The binder covers a face of the target built from strands and neighbouring loops, rich in arginine and lysine, with tyrosines among them. The target is an ATP-binding protein from Bacteroidota, possibly one domain of it, and the binder is an antibody Fv. Structures and outcomes alike are computed: prediction, not an assay, decides each verdict.

Target: MPNKMSLQFGASTENLPIIRHFVQTHLRPIVADSLKVNQITVAIEELCANSILHANKEDPEKELRLELRLQGHTLHIYLYDPAPPYDLHAYPQEPRLLRADTNRPGGFGIYLIRRLIDRIDIRRRKGGSSVYHLVKELAP

Starting design: VH: EVQLVQSGAEVKKPGSSVKVSCKASGYTFTEYFINWVRQAPGQGLEWMGEIDPNDGEAFYAQKFQGRVTITADKSTSTAYMELSSLRSEDTAVYYCARESFRIDFYRGFDYWGQGTTVTVSS VL: DIQMTQSPSSLSASVGDRVTITCRISENVSGDLAWYQQKPGKAPKLLIYAADNLADGVPSRFSGSGSGTDFTLTISSLQPEDFATYYCQHDSDSATTFGQGTKLEIK

Here is the predicted structure of the unmutated complex.
């Protein structure tokens, strides 16, 4: 079982379905509860959408990297963002997320991420980039 | 408890290189940046660079660009700093330090190694 | 390049005195300010982070304040163990910079 899975993508909302598929494909074999898979997928998609829309202004030349890593029963999620960190508390719900995915609950933004994820850390890297680190305990 | 334990003192000739190690324990190594800071005798603190141990990406202070290489080995929870083309003015104590950035971005360098004295003399 | 200037460069003070050390940043650049204490032969110790937050285990006589380009470290009642060199640090998107230090000696 691979401990680390990675996806690189441009800062375009066109990539949100690809991100969703990547997350679901790699979580289903390791997360028994399908509701939990959906919840984690929504949190990751919301994080990526905020980075695409707000931090990177939908510039497809800006390249992001999403990484999933399993360590024991702990899921580590990393979003490597070429832009400076944004304050997850400062951004309101973004209506464009609703339009990017009609099959998903919309308008939840930072509220949903916080409800579904056990820990959120933001690392500011020199050179203007940032890393968002989400931690989810998969339990027994 | 969090600890950063550095390798021992080094005496080097001008023109050579030095590689200082910093072994971390008591926390998840990949969750915190490691910074390198030096201090020449009687002088202040000088930042050299940082590394994200998670993917090994390093960023260097402009003064040291091209002479310093910072790396991390996740399997041993050890960071390294290598300084090349040593000169007498590189004589200093070299520190590693953990950068804390939980929740509210930056929280300073909360744990430091004991320091490694590097002496460059002919 | 961010330049950091601490004032004073050194000072002498008596036990019980209120001591103020300032740190000026050359530009108002986004980033965070911290304060460190260093005793001879020892690694620096974090005192204050994000301008005014006391680090764990640091006595409450230490406090930080300021914003923008001007920051202050205050020791409300100097103790014998407070003789050390103090450094401010600014952490930005492009660099981490230390002030030149302030040496605090007992009178």

Numbering is sequential along each chain, not an antibody scheme. Binder residues are labelled heavy-chain or light-chain; all others are the target's.

## Mutant 1

Heavy-chain E31M+D55T and light-chain D91S replace three acids, which pair respectively with Arg119, with Arg65 and Arg125, and with Arg124 and Lys126. The variant is predicted to bind the target worse, and its placement is uncertain. Losing so much charge pairing on a basic surface is a plausible cause.

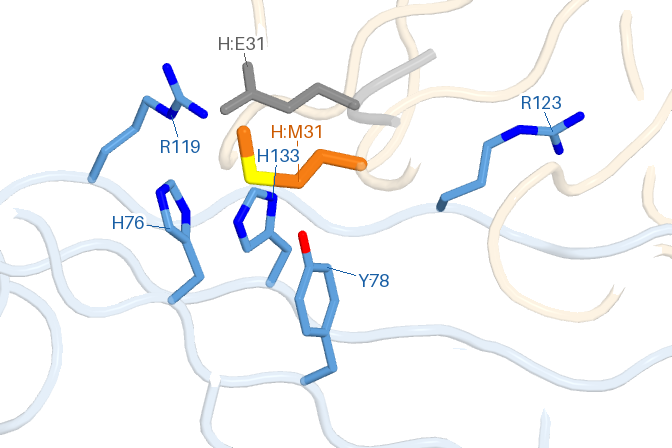
Heavy-chain E31M near Arg119 and His133, with the old side chain gray, the new one orange and target residues blue. The close-ups each come from a single predicted structure, whose polar contacts are dashed; the text counts only contacts that most of the models share.

## Mutant 2

The starting design now receives heavy-chain E31Q+F33D and light-chain D93Q. The two old acids pair with Arg119 and Arg124, while the phenylalanine lies against Arg123 through Arg125. What this does, basically, is reduce predicted binding. No reliable structure emerges, but one added acid may not compensate for two removed and a lost ring.

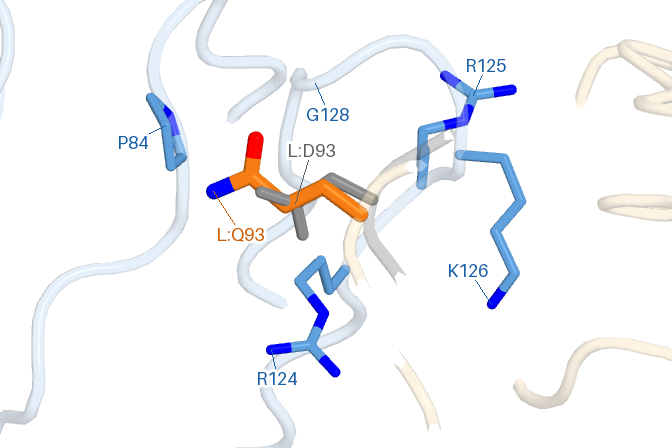
Light-chain D93Q near Arg124, Arg125 and Lys126.

## Mutant 3

Heavy-chain E31D+F33M+F101W revisits two of those positions and changes a CDR-H3 phenylalanine touching Ile122 and Arg123. Under these mutations, the modelled interface becomes stronger, making this the best design so far.

Heavy-chain Asp31 keeps the Arg119 salt bridge and adds hydrogen bonds to Tyr78 and Arg123. Heavy-chain Met33 gives up Arg124, but heavy-chain Trp101 reaches both it and Leu88. Retained charge and a broader ring may both help.

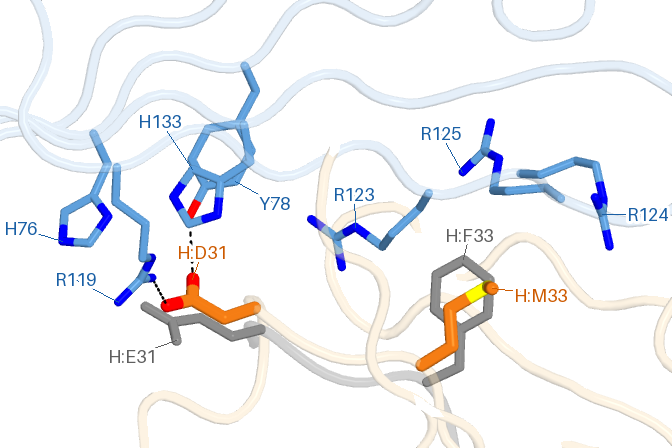
Heavy-chain E31D+F33M near Tyr78, Arg119 and Arg123.

## Mutant 4

Heavy-chain M33I+D52T alters two residues that meet Arg123 and Arg125, the methionine by packing and the aspartate through salt bridges. Predicted binding shows a large loss relative to the best design so far. The complex is too uncertain to read, though threonine cannot replace the charge, and branched side chains may fit poorly here.

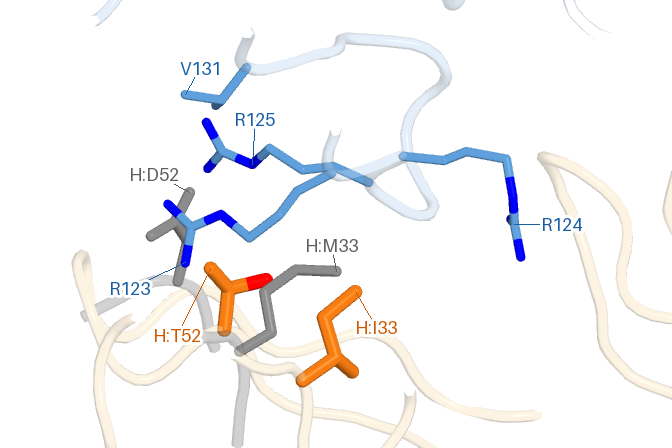
Heavy-chain M33I+D52T near Arg123 and Arg125.

## Mutant 5

Heavy-chain E50N+F59R changes the surroundings of Lys126. The glutamate pairs with its charge and hydrogen-bonds to its backbone; the phenylalanine covers it and Gly127. Where these mutations are made, predicted affinity drops steeply, leaving no dependable binding geometry. Asparagine may be too short for the backbone bond, and arginine brings positive charge beside a lysine.

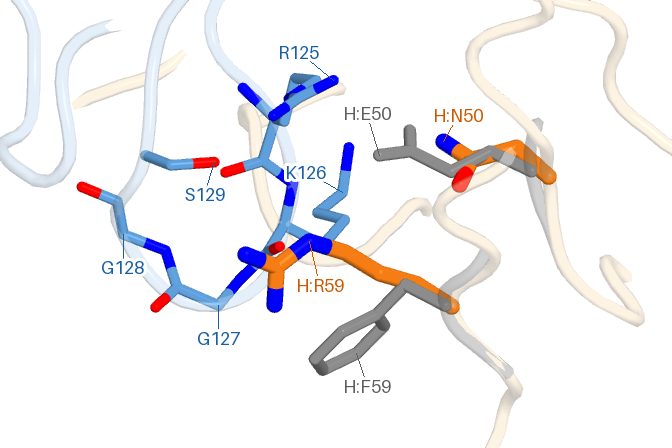
Heavy-chain E50N+F59R near Lys126 and Gly127, laid onto the earlier design's pose.

## Mutant 6

Heavy-chain D31V+D52W+N54I+D55Y replaces three aspartates that between them engage Arg119, Arg123 and Arg125, plus an asparagine bonded to Arg69 and Tyr80. This variant is predicted to bind far worse and cannot be placed with confidence. Exchanging a polar network for largely hydrophobic side chains probably leaves the arginines without partners.

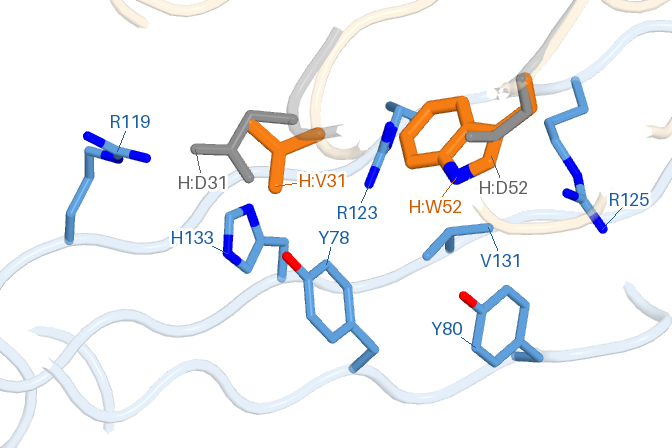
Heavy-chain D31V+D52W near Arg119, Arg123 and Arg125, laid onto the earlier design's pose.

## Mutant 7

Heavy-chain E50Q+D52E neutralizes a partner of Lys126 and lengthens the acid bridging Arg123 and Arg125. The effect is to boost predicted binding, and both mutations are carried forward.

Heavy-chain Gln50 keeps the packing and backbone bond with Lys126, suggesting that reach matters more here than charge. Heavy-chain Glu52 retains only the Arg123 bridge. The gain may come from nearby adjustments, including a new backbone bond between heavy-chain Ile103 and Ile122.

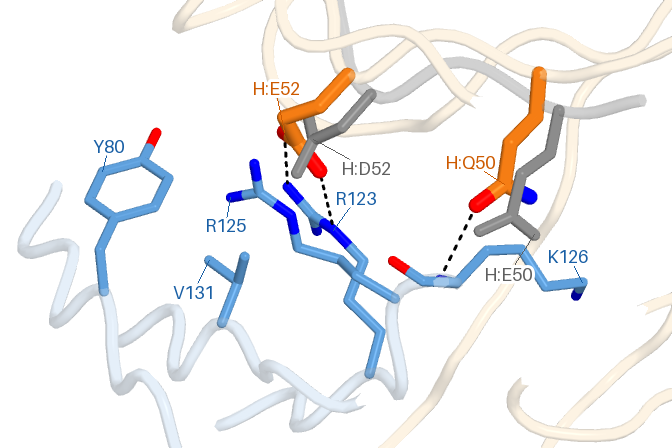
Heavy-chain E50Q+D52E near Arg123, Arg125 and Lys126.

## Mutant 8

Heavy-chain I103G+D104Q moves to CDR-H3. The isoleucine touches Arg114 and bonds through its backbone to Ile120 through Ile122; the aspartate bonds to His89 but sits close to Asp87. Under this pair, the computed interface strengthens, giving a new best design so far.

Heavy-chain Gly103 keeps the bonds to Asp121 and Ile122, and heavy-chain Gln104 bonds to the backbone of Tyr86 and Leu88. Relief of repulsion from Asp87 is a likely contributor, and glycine may let the loop settle.

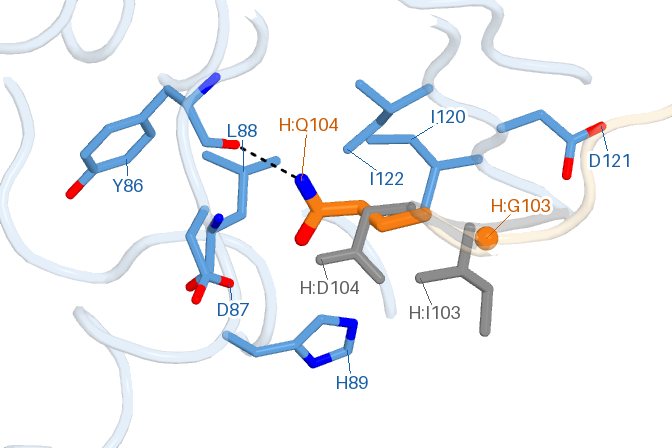
Heavy-chain I103G+D104Q near Tyr86, Asp87, Leu88 and Ile122.

## Mutant 9

Heavy-chain M33S+N54L replaces the methionine against Arg123 and the asparagine now hydrogen-bonded to Glu67, Arg69 and Tyr80. For predicted binding, the result is a loss relative to the best design so far. Serine only grazes Arg123, while leucine rests against Tyr78 and Tyr80 without hydrogen bonds. Either change could account for the decline.

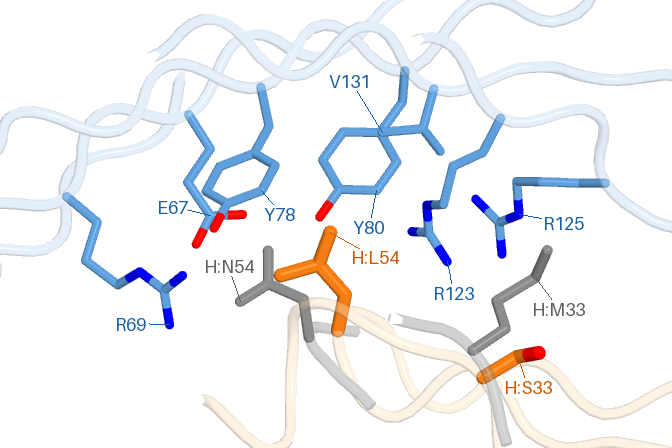
Heavy-chain M33S+N54L near Tyr78, Tyr80 and Arg123.

## Mutant 10

Heavy-chain E52D+R102K joins light-chain S92D+D93K. The old heavy-chain residues form salt bridges with Arg123 and Asp121, respectively, and the arginine also lies near the like-charged Arg119. The light-chain pair bonds through its backbone to Lys126 and Gly127. With these mutations, predicted affinity climbs, and all are kept.

Heavy-chain Asp52 again bridges both Arg123 and Arg125, while heavy-chain Lys102 loses the Asp121 bridge but escapes the repulsion. The light-chain backbone bonds persist, and the new lysine there also touches Gly128. The restored double bridge may help, though its effect is not isolated.

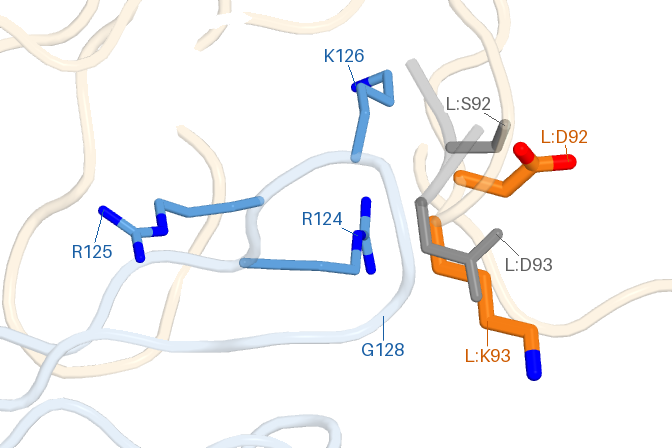
Light-chain S92D+D93K near Arg124, Lys126 and Gly128.

## Mutant 11

Heavy-chain D55E lengthens the acid pairing with Arg65 and Arg125, and light-chain D91S removes one pairing with Arg124 and Lys126. The variant is predicted to bind worse. The glutamate keeps both bridges, whereas the serine offers only hydrogen bonds. That points toward the lost light-chain charge, although heavy-chain Asp31 also loses its Arg119 bridge.

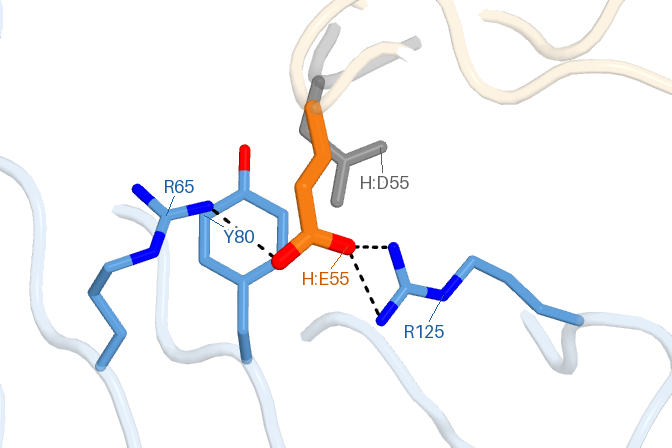
Heavy-chain D55E near Arg65, Tyr80 and Arg125.

## Mutant 12

Heavy-chain N54Y accompanies light-chain D92E+K93Y. The asparagine bonds to Arg69 and Tyr80; the light-chain pair holds Lys126 and Gly127 by backbone bonds, with the lysine against Arg124. What these mutations do is raise predicted binding, so this becomes the best design so far.

Heavy-chain Tyr54 lies against Tyr78 and bonds to Glu67. Light-chain Tyr93 adds contact with Pro84 and removes a positive charge beside Arg124. Aromatic packing plausibly helps, and the gain comes despite losing the Arg119 bridge.

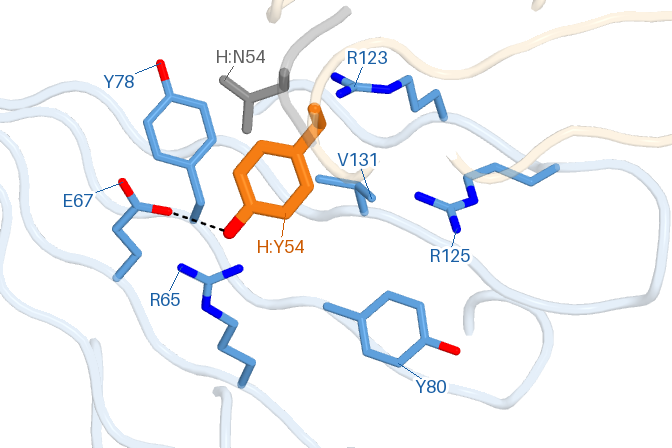
Heavy-chain N54Y near Glu67, Tyr78 and Tyr80.

## Mutant 13

Heavy-chain D52E+E57M+G103I comes with light-chain G31R. In that order, the old residues bridge Arg123 and Arg125, rest against Arg125, bond to Asp121 and Ile122, and brush Arg124. The modelled interface becomes much weaker, with no trustworthy arrangement. Heavy-chain Glu52 and Ile103 both served in earlier designs, so suspicion falls on the combination, or on the shift toward positive charge beside arginines.

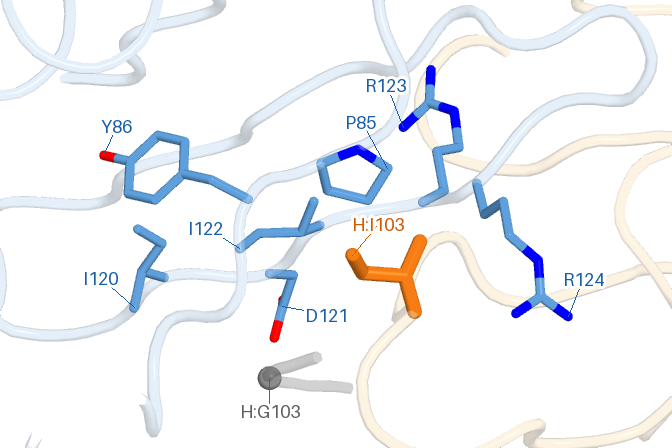
Heavy-chain G103I near Asp121 and Ile122, laid onto the earlier design's pose.

## Mutant 14

Heavy-chain Y54F+E99L+G103I is combined with light-chain Y93K. This removes the hydroxyl bonded to Glu67, an acid at the fringe of Arg124, the glycine beside Ile122 and the ring against Pro84. Predicted binding shows a large loss against the best design so far, and the placement is unreliable. Added positive character near Arg124 may contribute, as may isoleucine crowding the remodelled CDR-H3.

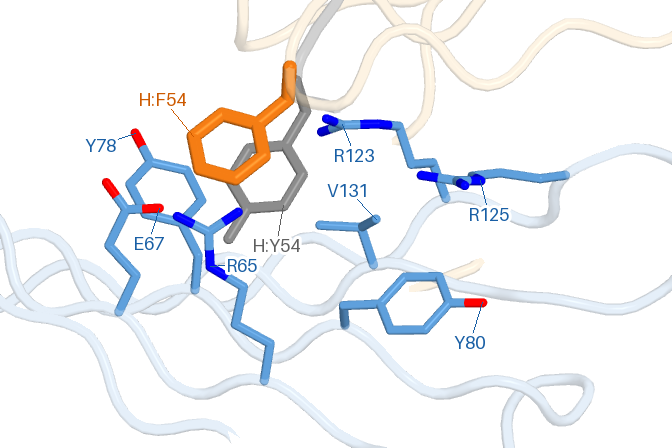
Heavy-chain Y54F near Glu67 and Tyr78, laid onto the earlier design's pose.

## Mutant 15

Heavy-chain Y54F, which removes the bond to Glu67, is now paired with light-chain E92S, at a position that holds Lys126 through its backbone. Here predicted affinity is roughly preserved, and the best design so far stands. Phenylalanine contacts Arg65, Tyr78 and Val131, and serine keeps the backbone bond. Both the hydroxyl and this light-chain charge appear dispensable.

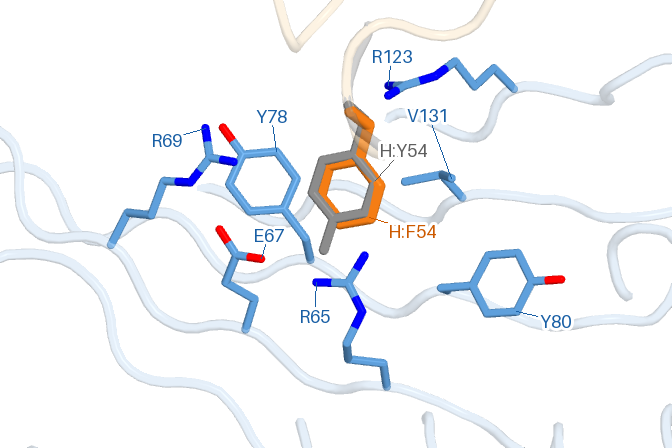
Heavy-chain Y54F near Arg65, Tyr78 and Val131.

## Mutant 16

Heavy-chain T30V+F59E and light-chain D32N+T96S alter, respectively, a backbone bond to Arg123, the ring over Lys126 and Gly127, a salt bridge to Arg124 and a hydrogen bond to Lys126. This variant is predicted to bind far worse, with its position unresolved. The lost ring and salt bridge are the likeliest causes.

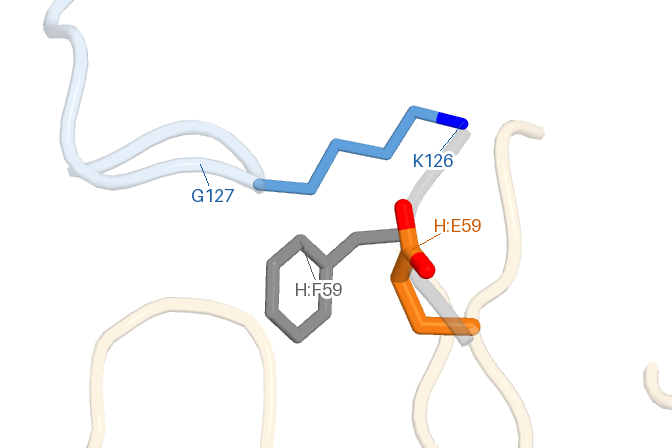
Heavy-chain F59E near Lys126 and Gly127.

## What the target wants

The best design overall is mutant 12, with a confidently modelled interface and far better predicted binding than the start. It carries heavy-chain E31D+F33M+E50Q+N54Y+F101W+R102K+I103G+D104Q and light-chain S92E+D93Y.

Final design: VH: EVQLVQSGAEVKKPGSSVKVSCKASGYTFTDYMINWVRQAPGQGLEWMGQIDPYDGEAFYAQKFQGRVTITADKSTSTAYMELSSLRSEDTAVYYCARESWKGQFYRGFDYWGQGTTVTVSS VL: DIQMTQSPSSLSASVGDRVTITCRISENVSGDLAWYQQKPGKAPKLLIYAADNLADGVPSRFSGSGSGTDFTLTISSLQPEDFATYYCQHDEYSATTFGQGTKLEIK

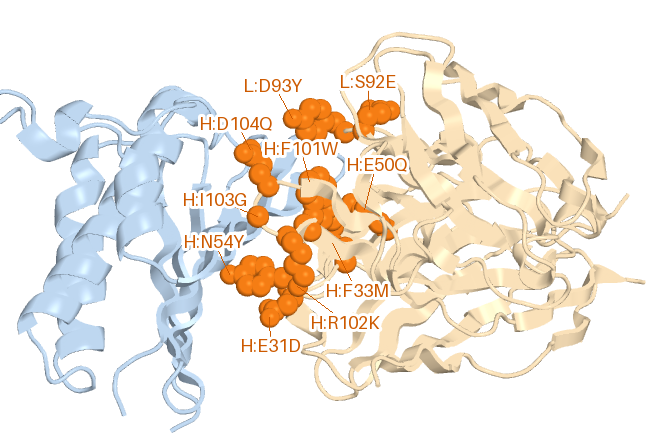
The final complex, with the target pale blue, the binder pale orange and side chains that differ from the start as orange spheres.

The predictions favor surrounding Arg123 through Lys126 with acids and packing groups. Heavy-chain Asp52 and Asp55 and light-chain Asp32 and Asp91 supply the salt bridges, while heavy-chain Met33, Phe59 and Trp101 lie along the long basic side chains. Heavy-chain Asp31 adds hydrogen bonds, and heavy-chain position 50 can be neutral if it still reaches the Lys126 backbone.

Around that core, they favor aromatic rings at heavy-chain 54 and light-chain 93, and glycine followed by a neutral amide at heavy-chain 103 and 104. Light-chain 92 works through its backbone and tolerates several side chains.

They disfavor stripping several acids from the core, charging heavy-chain 59, or leaving an acid beside Asp87. Because every mutant combines mutations, each single-position preference remains an inference.